# Reviewing a minibinder against macrocin O-methyltransferase

Target, macrocin O-methyltransferase from Caulobacter endophyticus: MSRELDSQNIIEFGSWAGVNAIFLATALAELYPDAKVYALDTYEGMPTVDEQYDMVEAGRFQVEGGIEGIRAYASSLGLKNIEFVQGLFQDTLPPLLATGVKFGLAHVDADIYSACKYAQDTVWPSLVKGAYITYDDPLDSTNMGAMQALEEMIVERDIRTEQMFPHPVLRAHL

Starting binder, 73 residues: MKLTPEEMAELAKRVFAKVFGFDDDDDDFDFDDLDEVSKYLFKKAPQYLQLVNNAMNGEVPDDSGIFFVRKLD

Structure prediction before any mutation:
């Protein structure tokens, strides 16, 4: 028996270059046509593309021009189910949640404690029953802030230990 | 809708090909020609898409290595 969540919308906190969000939205368009991906980031620390080495015609992801370049690329793929929301989470998340949007998945990949803490705490009421918050390798030394925020949420919301049990560290292969 | 591992692998290939501009019939695909961001996505994507699909069907993410919290209420 399939128990689909009441929402298949995805929110991502820390959308590095938009790549993961675009990938998710492309897959989601086939799996859940009514679902959207919301990718929240400042979009101001993106890696510099090396123009002389990155302009191979096929077989590479190309995103240039900051957030507008990311939006243009998503549009060129025909994606209609993705929204890139630029700014600090405290500025972008409250207006988004005020629309009444609900989520089946939240992915936290912000790099500092205060951002992770704010995102996970603020999004919680907008998660549907059975939804997940996922964290990409919070035990990595670069993600110590995310682990602190997660531990605080576990205590504050009395979250069951099962969410800790199946987690070998997934490294991003950076 | 829940996909089998085989169906998920095929979806991941299509999504990867679309996002990176490959012809899905291209026999000359060379992973080592991808930039570092694309290599990261190629290695991570099938596992992550399976996790997402399982979660959206109300299942516990299996053997993904991703740290997660589930809202039960």
């Amino acid at each position: 028996m399939s128990r689909e969540l009441d929402s298949q919308n995805i929110i991502e906190f820390g959308s590095w270059a938009g790549v993961n969000a675009i990938f998710l939205a492309t897959a989601l368009a086939e799996l859940y046509p009514d679902a959207k991906v919301y990718a929240l980031d400042t979009y101001e620390g993106m890696p510099t593309v090396d123009e002389q080495y990155d302009m191979v015609e096929a077989g590479r992801f190309q995103v240039e021009g900051g957030i507008e370049g990311i939006r243009a690329y998503a549009s060129s793929l025909g994606l209609k189910n993705i929204e890139f929301v630029q700014g600090l989470f405290q500025d972008t998340l409250p207006p988004l949640l005020a629309t009444g949007v609900k989520f089946g998945l939240a992915h936290v990949d912000a790099d500092i404690y205060s951002a992770c803490k704010y995102a996970q705490d603020t999004v919680w009421p907008s998660l549907v029953k059975g939804a997940y918050i996922t964290y990409d390798d919070p035990l990595d030394s670069t993600n110590m802030g995310a682990m602190q925020a997660l531990e605080e949420m576990i205590v504050e919301r009395d979250i069951r230990t099962e969410q800790m049990f199946p987690h070998p560290v997934l490294r991003a292969h950076l | 809708m829940k996909l089998t591992p085989e169906e998920m692998a095929e979806l991941a290939k299509r999504v990867f090909a679309k996002v990176f501009g490959f012809d899905d019939d291209d026999d000359d695909f060379d992973f080592d020609d991808l930039d570092e961001v694309s290599k990261y996505l190629f290695k991570k994507a099938p596992q992550y898409l399976q996790l997402v699909n399982n979660a959206m069907n109300g299942e516990v993410p299996d053997d993904s290595g991703i740290f997660f919290v589930r809202k039960l209420d």

The site has two parts. The binder's two helices cover a largely hydrophobic surface around target Phe23, Leu24, Ala27 and Leu31, while its C-terminal strand pairs with the target strand running from Gly130 to Tyr135. All structures and effects described here come from computation, not experiment.

Each design is made from, and compared with, the parent sequence, meaning the best one so far.

## Design 1: K2Q

Binder Lys2, in the N-terminal loop, has no lasting contact with the target. Predicted affinity is essentially unchanged with glutamine, which finds no partner either. The starting binder remains the parent sequence.

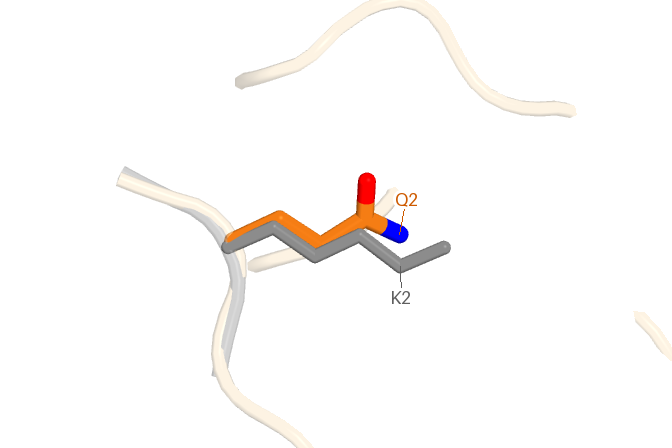
K2Q, with the old side chain gray and the new one orange; target residues, blue in close-ups, are too distant to appear here. Throughout, dashed lines are the polar contacts of just the one model drawn; the discussion ignores those that don't recur across predictions.

## Design 2: L49E+E59D+G65M+K71P

Binder Leu49 rests on target Phe23 and Ala27, and the Glu59 backbone bonds to target Tyr132. Binder Gly65 is free, while Lys71 hydrogen-bonds to the target backbone at Trp124, Leu127, Gly130 and Ala131.

The design is predicted to bind worse and is dropped. It cannot be placed reliably on the target. A charge on the hydrophobic helix face and a proline in the pairing strand are both plausible causes.

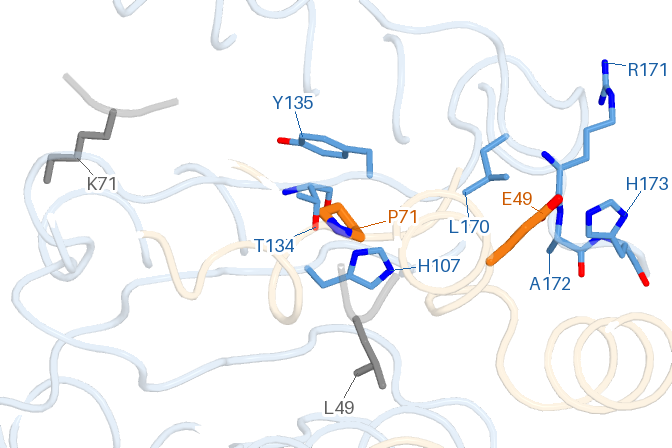
K71P and L49E, laid onto the parent's pose, with target residues including His107, Thr134 and Tyr135.

## Design 3: E59K+F67L+L72Y

Binder Phe67 pairs with target Tyr135 and sets its ring among target Pro138, Met147, Leu150 and His167. In the flanking loops, Glu59 bonds to target Tyr132 and Leu72 grazes target Lys129.

Predicted affinity decreases, so the parent sequence stays. No dependable binding mode emerges. Leucine may fill the ring's space poorly, though its effect is not isolated.

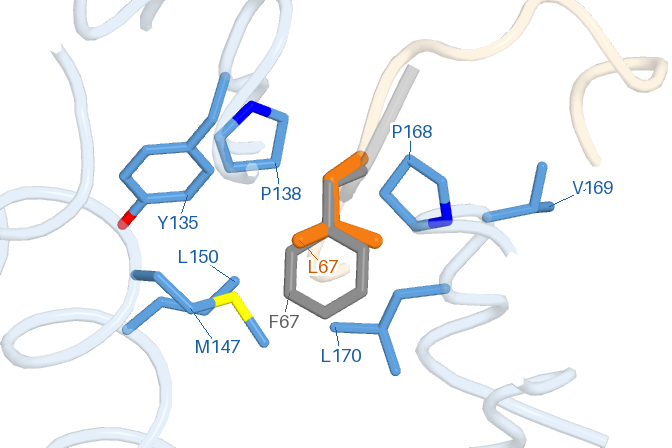
F67L with target Tyr135, Pro138, Met147 and Leu150.

## Design 4: L41M+K44H+A55F+V60Y

On binder helix 2, Leu41 has no steady partner, Lys44 forms a salt bridge with target Asp136, and Ala55 touches target Tyr132. The backbone of binder Val60 bonds to that same tyrosine.

Predicted binding is about the same, and the mutations are not kept. Phe55 reaches target Leu105, Tyr132 and Thr134, Tyr60 meets target Phe165, and Met41 brushes target Val19. His44 loses the salt bridge, so gains and losses may cancel.

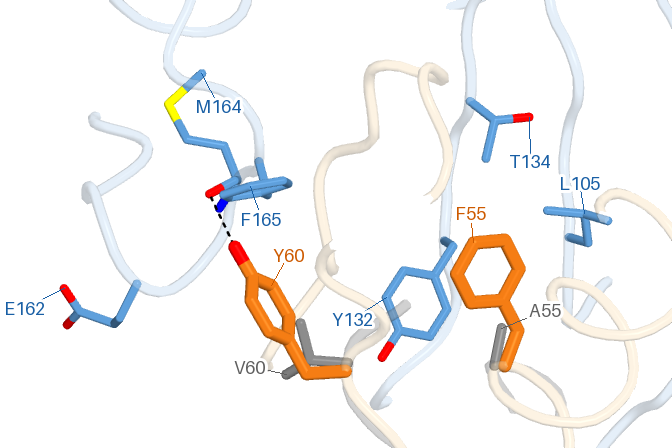
A55F and V60Y with target Leu105, Tyr132, Thr134 and Phe165.

## Design 5: P46K+Y48F+M56F+F68G

In binder helix 2, Pro46 makes no contact, Tyr48 lies on target Leu24, and Met56 sits among target Gln8, Ile10, Tyr32 and Gly104. Strand residue Phe68 covers target Tyr132 and Thr134.

Predicted affinity increases, and this becomes the parent sequence. Phe48 adds target Asn20 and His107, Phe56 adds target Leu105, and Gly68 forms a backbone hydrogen bond with target Phe165. Lys46 stays off the interface, but removing proline may steady the helix. Better packing and backbone pairing could also contribute, and no single mutation can be credited.

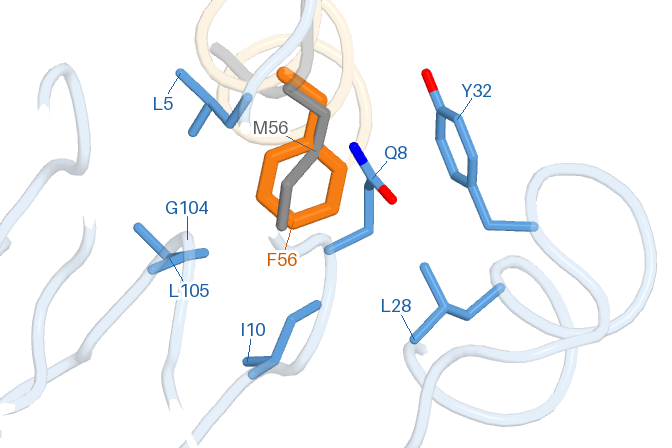
M56F with target Leu5, Gln8, Ile10, Tyr32 and Leu105.

## Design 6: A45L

Binder Ala45, on helix 2, touches only target Phe23. With leucine, the design is predicted to bind better, and the mutation is carried forward. Leu45 keeps that contact and extends to target Asn20. The gain belongs to this mutation alone, probably because the larger nonpolar side chain fills space that alanine leaves open.

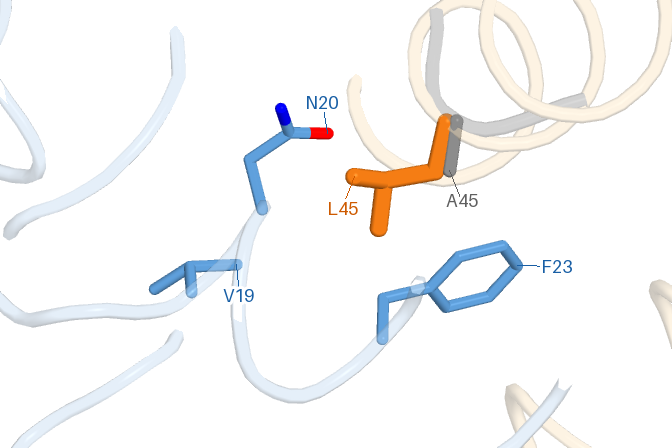
A45L with target Val19, Asn20 and Phe23.

## Design 7: V15S+N53Y+N57E

Binder Val15, on helix 1, contacts target Phe23, Thr26 and Ala27. On helix 2, Asn53 skims target Leu31 and Tyr32, and Asn57 hydrogen-bonds to that tyrosine.

Predicted affinity increases, and all three mutations enter the parent sequence. Ser15 and Tyr53 keep their predecessors' neighbors, while Glu57 bonds to both target Ser2 and Tyr32. Binder Leu11 gains target Ala27 and binder Val52 gains target Leu24, although binder Met1 and Phe16 lose contacts. The added bond or subtle repacking may explain the gain.

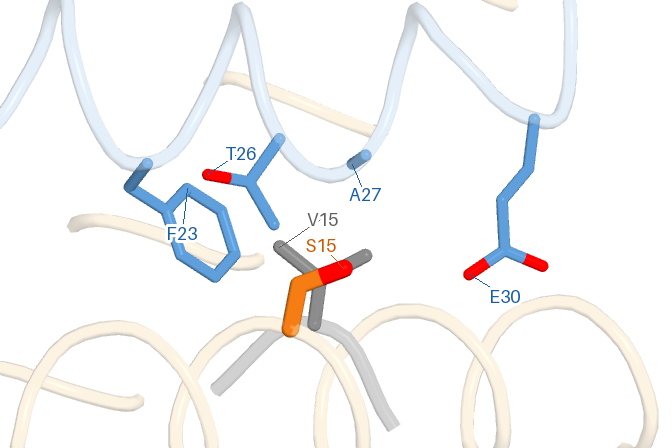
V15S with target Phe23, Thr26, Ala27 and Glu30.

## Design 8: A12F+E57H+V60I+V69F

Binder Ala12 grazes target Phe23, Glu57 bonds to target Ser2 and Tyr32, and Val60 contacts target Tyr132 and Phe165. Strand residue Val69 pairs with target Ile133 and tucks against target Trp124 and Ile159.

This combination is predicted to bind worse and is set aside. The binder shifts, with Phe12 on target Phe23, His57 bonded to target Arg3 and Tyr32, and Ile60 against that arginine. Phe69 loses contact, suggesting that a ring is too bulky for valine's place.

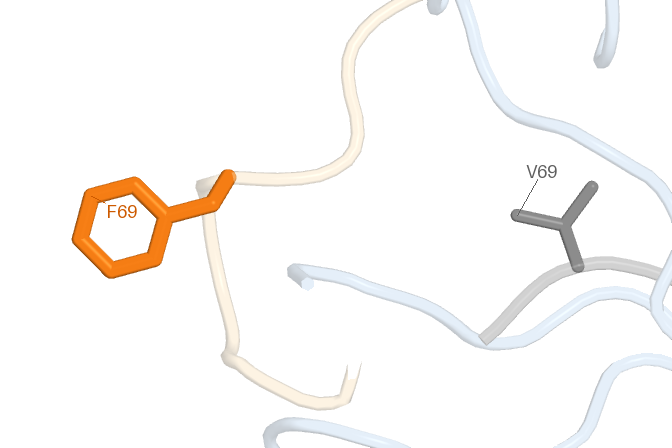
V69F, with the parent laid onto the new pose and no target residue near enough to draw.

## Design 9: L45Y+K46R+V52L+E57K

All four positions are on binder helix 2. Leu45 contacts target Asn20 and Phe23, Lys46 brushes the latter, Val52 fits among target Leu24, Leu28 and Leu105, and Glu57 bonds to target Ser2 and Tyr32.

Predicted affinity decreases, leaving the parent sequence in place. In a shifted pose, Tyr45 keeps the same partners, Arg46 has none, Leu52 contacts target Ile10 and Leu105, and Lys57 forms a salt bridge with target Glu4. Larger side chains at 45 and 52 may displace the helix.

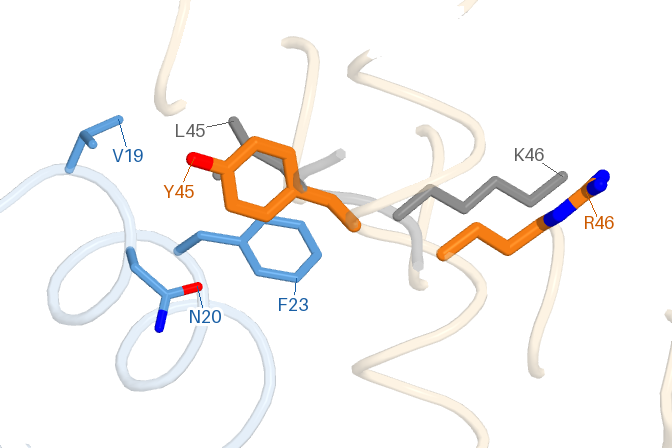
L45Y and K46R with target Val19, Asn20 and Phe23.

## Design 10: K2I+R14L+F56P

Binder Lys2 lightly touches the target's N-terminus, Arg14 forms a salt bridge with target Glu30, and Phe56 nestles among target Leu5, Gln8, Ile10, Tyr32 and Gly104.

Predicted affinity decreases sharply, and the design is discarded. Its placement is uncertain. Proline removes a well-packed ring and may distort helix 2, while leucine cannot make the salt bridge.

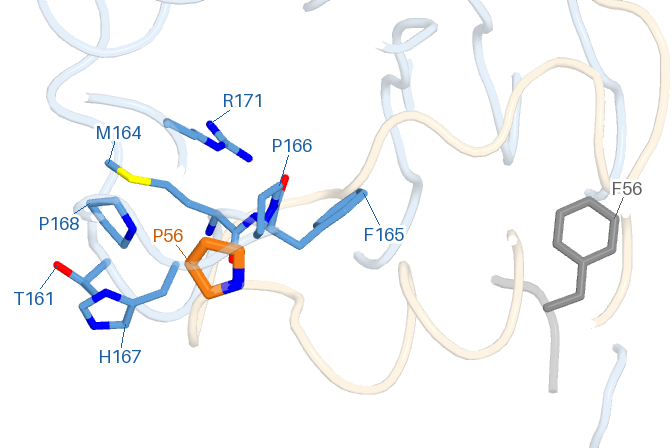
F56P, laid onto the parent's pose, with target residues including Met164, Phe165 and Pro166.

## Design 11: S15A+K18Y+A55W+G68Y

Binder Ser15 contacts target Phe23, Thr26 and Ala27, and Lys18 bonds to the backbone of target Leu77. Binder Ala55 touches target Tyr132, and Gly68 pairs with target Phe165.

The design is predicted to bind far worse and is not retained. Without a trustworthy pose, contacts cannot explain why. Crowding by the new rings is possible, though phenylalanine is accommodated at both 55 and 68 in design 4.

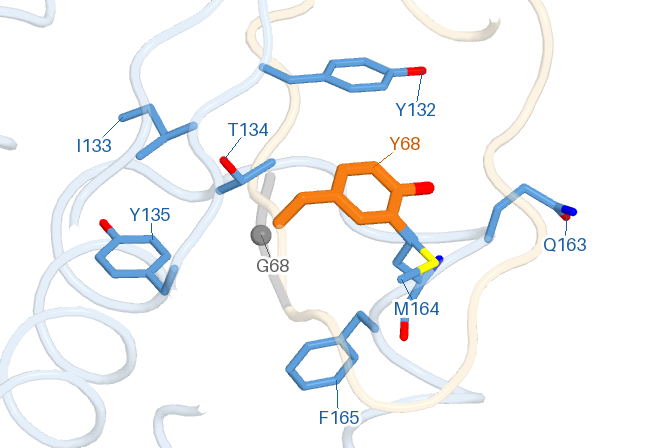
G68Y with target Tyr132, Thr134, Gln163 and Phe165.

## Design 12: K2R+K71F+L72T

Binder Lys2 skims the target's N-terminus, and Leu72 rests on target Gln163. Binder Lys71 lies against target Trp124 and Leu127 and hydrogen-bonds to the nearby backbone.

Predicted affinity holds roughly level, and the parent sequence stands. Arg2 and Phe71 lack stable contacts, Thr72 grazes target Arg160, and binder Phe67 loses its strand pairing as the pose shifts. New bonds from binder Tyr40 and Lys44 to target Asp140 may compensate.

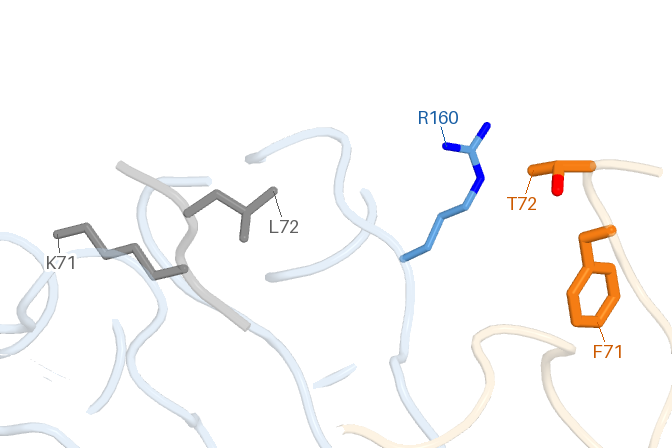
K71F and L72T with target Arg160, the parent laid onto the new pose.

## Design 13: L11Y+K46I+F67L+D73N

Binder Leu11 contacts target Ala27, Glu30 and Leu31. Binder Phe67 pairs with target Tyr135 and sits among target Asp137, Pro138, Met147, Pro166 and Arg171. Binder Lys46 and Asp73 just reach target Phe23 and Lys129, respectively.

A large decrease in predicted affinity rules this design out. The binder moves, losing its salt bridge to target Glu30. Tyr11 bonds to the backbone of target Ala27, Ile46 stays marginal, Asn73 is free, and Leu67 merely brushes target Arg160. Together with design 3, this suggests the ring at 67 matters, although neither design isolates it.

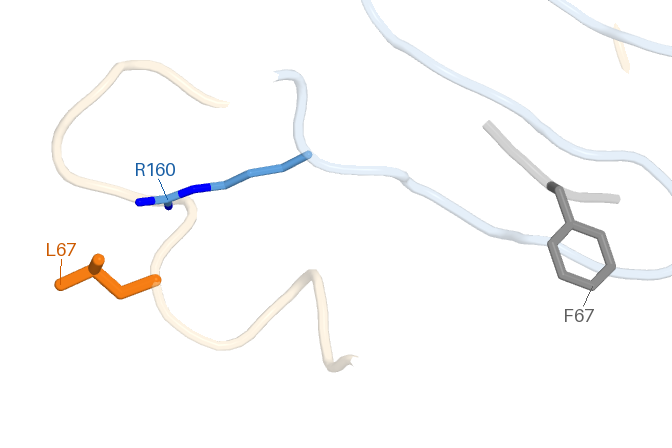
F67L with target Arg160, the parent laid onto the new pose.

## Design 14: K2Y+L3Y+K44F+L45A

Binder Lys2 grazes the target's N-terminus, Leu3 lies on target Leu31, Lys44 has no steady partner, and Leu45 contacts target Asn20 and Phe23.

The variant is predicted to bind worse and is dropped. Tyr2 is free, Tyr3 adds a hydrogen bond to target Glu30, and Phe44 only skims target Asn20. Ala45 keeps just target Phe23. Undoing the gain of design 6 is a likely cause.

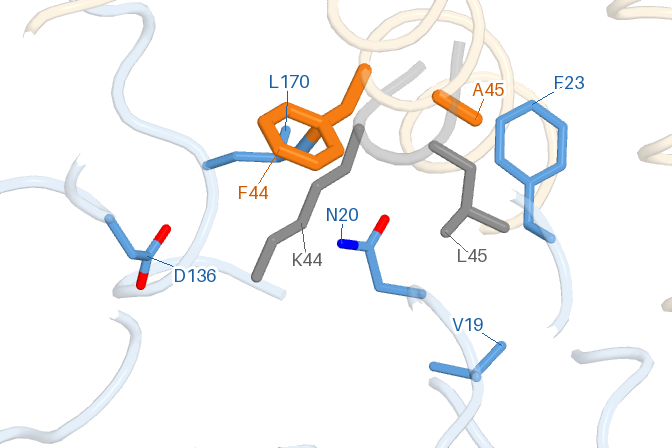
L45A and K44F with target Val19, Asn20, Phe23 and Asp136.

## Design 15: F20I+L45Q+G68D

Binder Phe20, on helix 1, lies against target Val19 and Met55. Binder Leu45 contacts target Asn20 and Phe23, and Gly68 pairs with target Phe165.

Predicted affinity decreases, and the parent sequence is kept. In an altered pose, Ile20 meets target Arg60 and Gln45 bonds to the backbone of target Val19. Asp68 loses glycine's pairing and scarcely reaches target Glu162. Polarity at 45 and charge in the strand may both be costly.

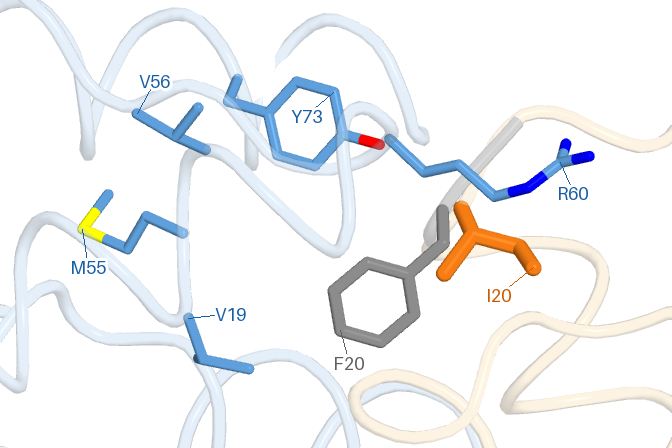
F20I with target Val19, Met55, Arg60 and Tyr73.

## The final sequence and what the target favors

Design 7 is the best overall. It carries V15S+A45L+P46K+Y48F+N53Y+M56F+N57E+F68G and is predicted to bind far better than the starting binder.

Final sequence: MKLTPEEMAELAKRSFAKVFGFDDDDDDFDFDDLDEVSKYLFKKLKQFLQLVYNAFEGEVPDDSGIFGVRKLD

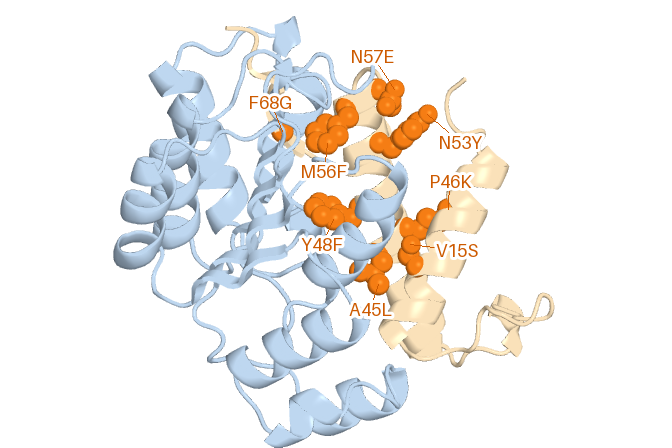
The final complex, with the target pale blue, the binder pale orange and side chains that differ from the start as orange spheres.

The predictions favor a closely fitted nonpolar face on binder helix 2. Leu45, Phe48, Leu49, Val52 and Phe56 cover the target surface from Asn20 and Phe23 to Tyr32 and Leu105. Leucine at 45 has the clearest support, as the only improvement made in isolation. Around this face, the model places binder Leu11 on target Leu31, small Ser15 against target Ala27, positive Arg14 beside target Glu30, and Glu57 in hydrogen bonds with target Ser2 and Tyr32.

Along the binder strand, the predictions favor aromatic Phe67, glycine at 68 and compact Val69, each with a backbone bond to the target. Binder Lys71 is well connected but appears replaceable, and position 2 seems to matter little.

Designs predicted to bind worse include those with proline at 56 or 71, negative charge at 49 or 68, leucine at 67, added bulk at 52 or 69, or a replacement for Leu45. These changes are best avoided, with the caveat that each appears alongside other mutations.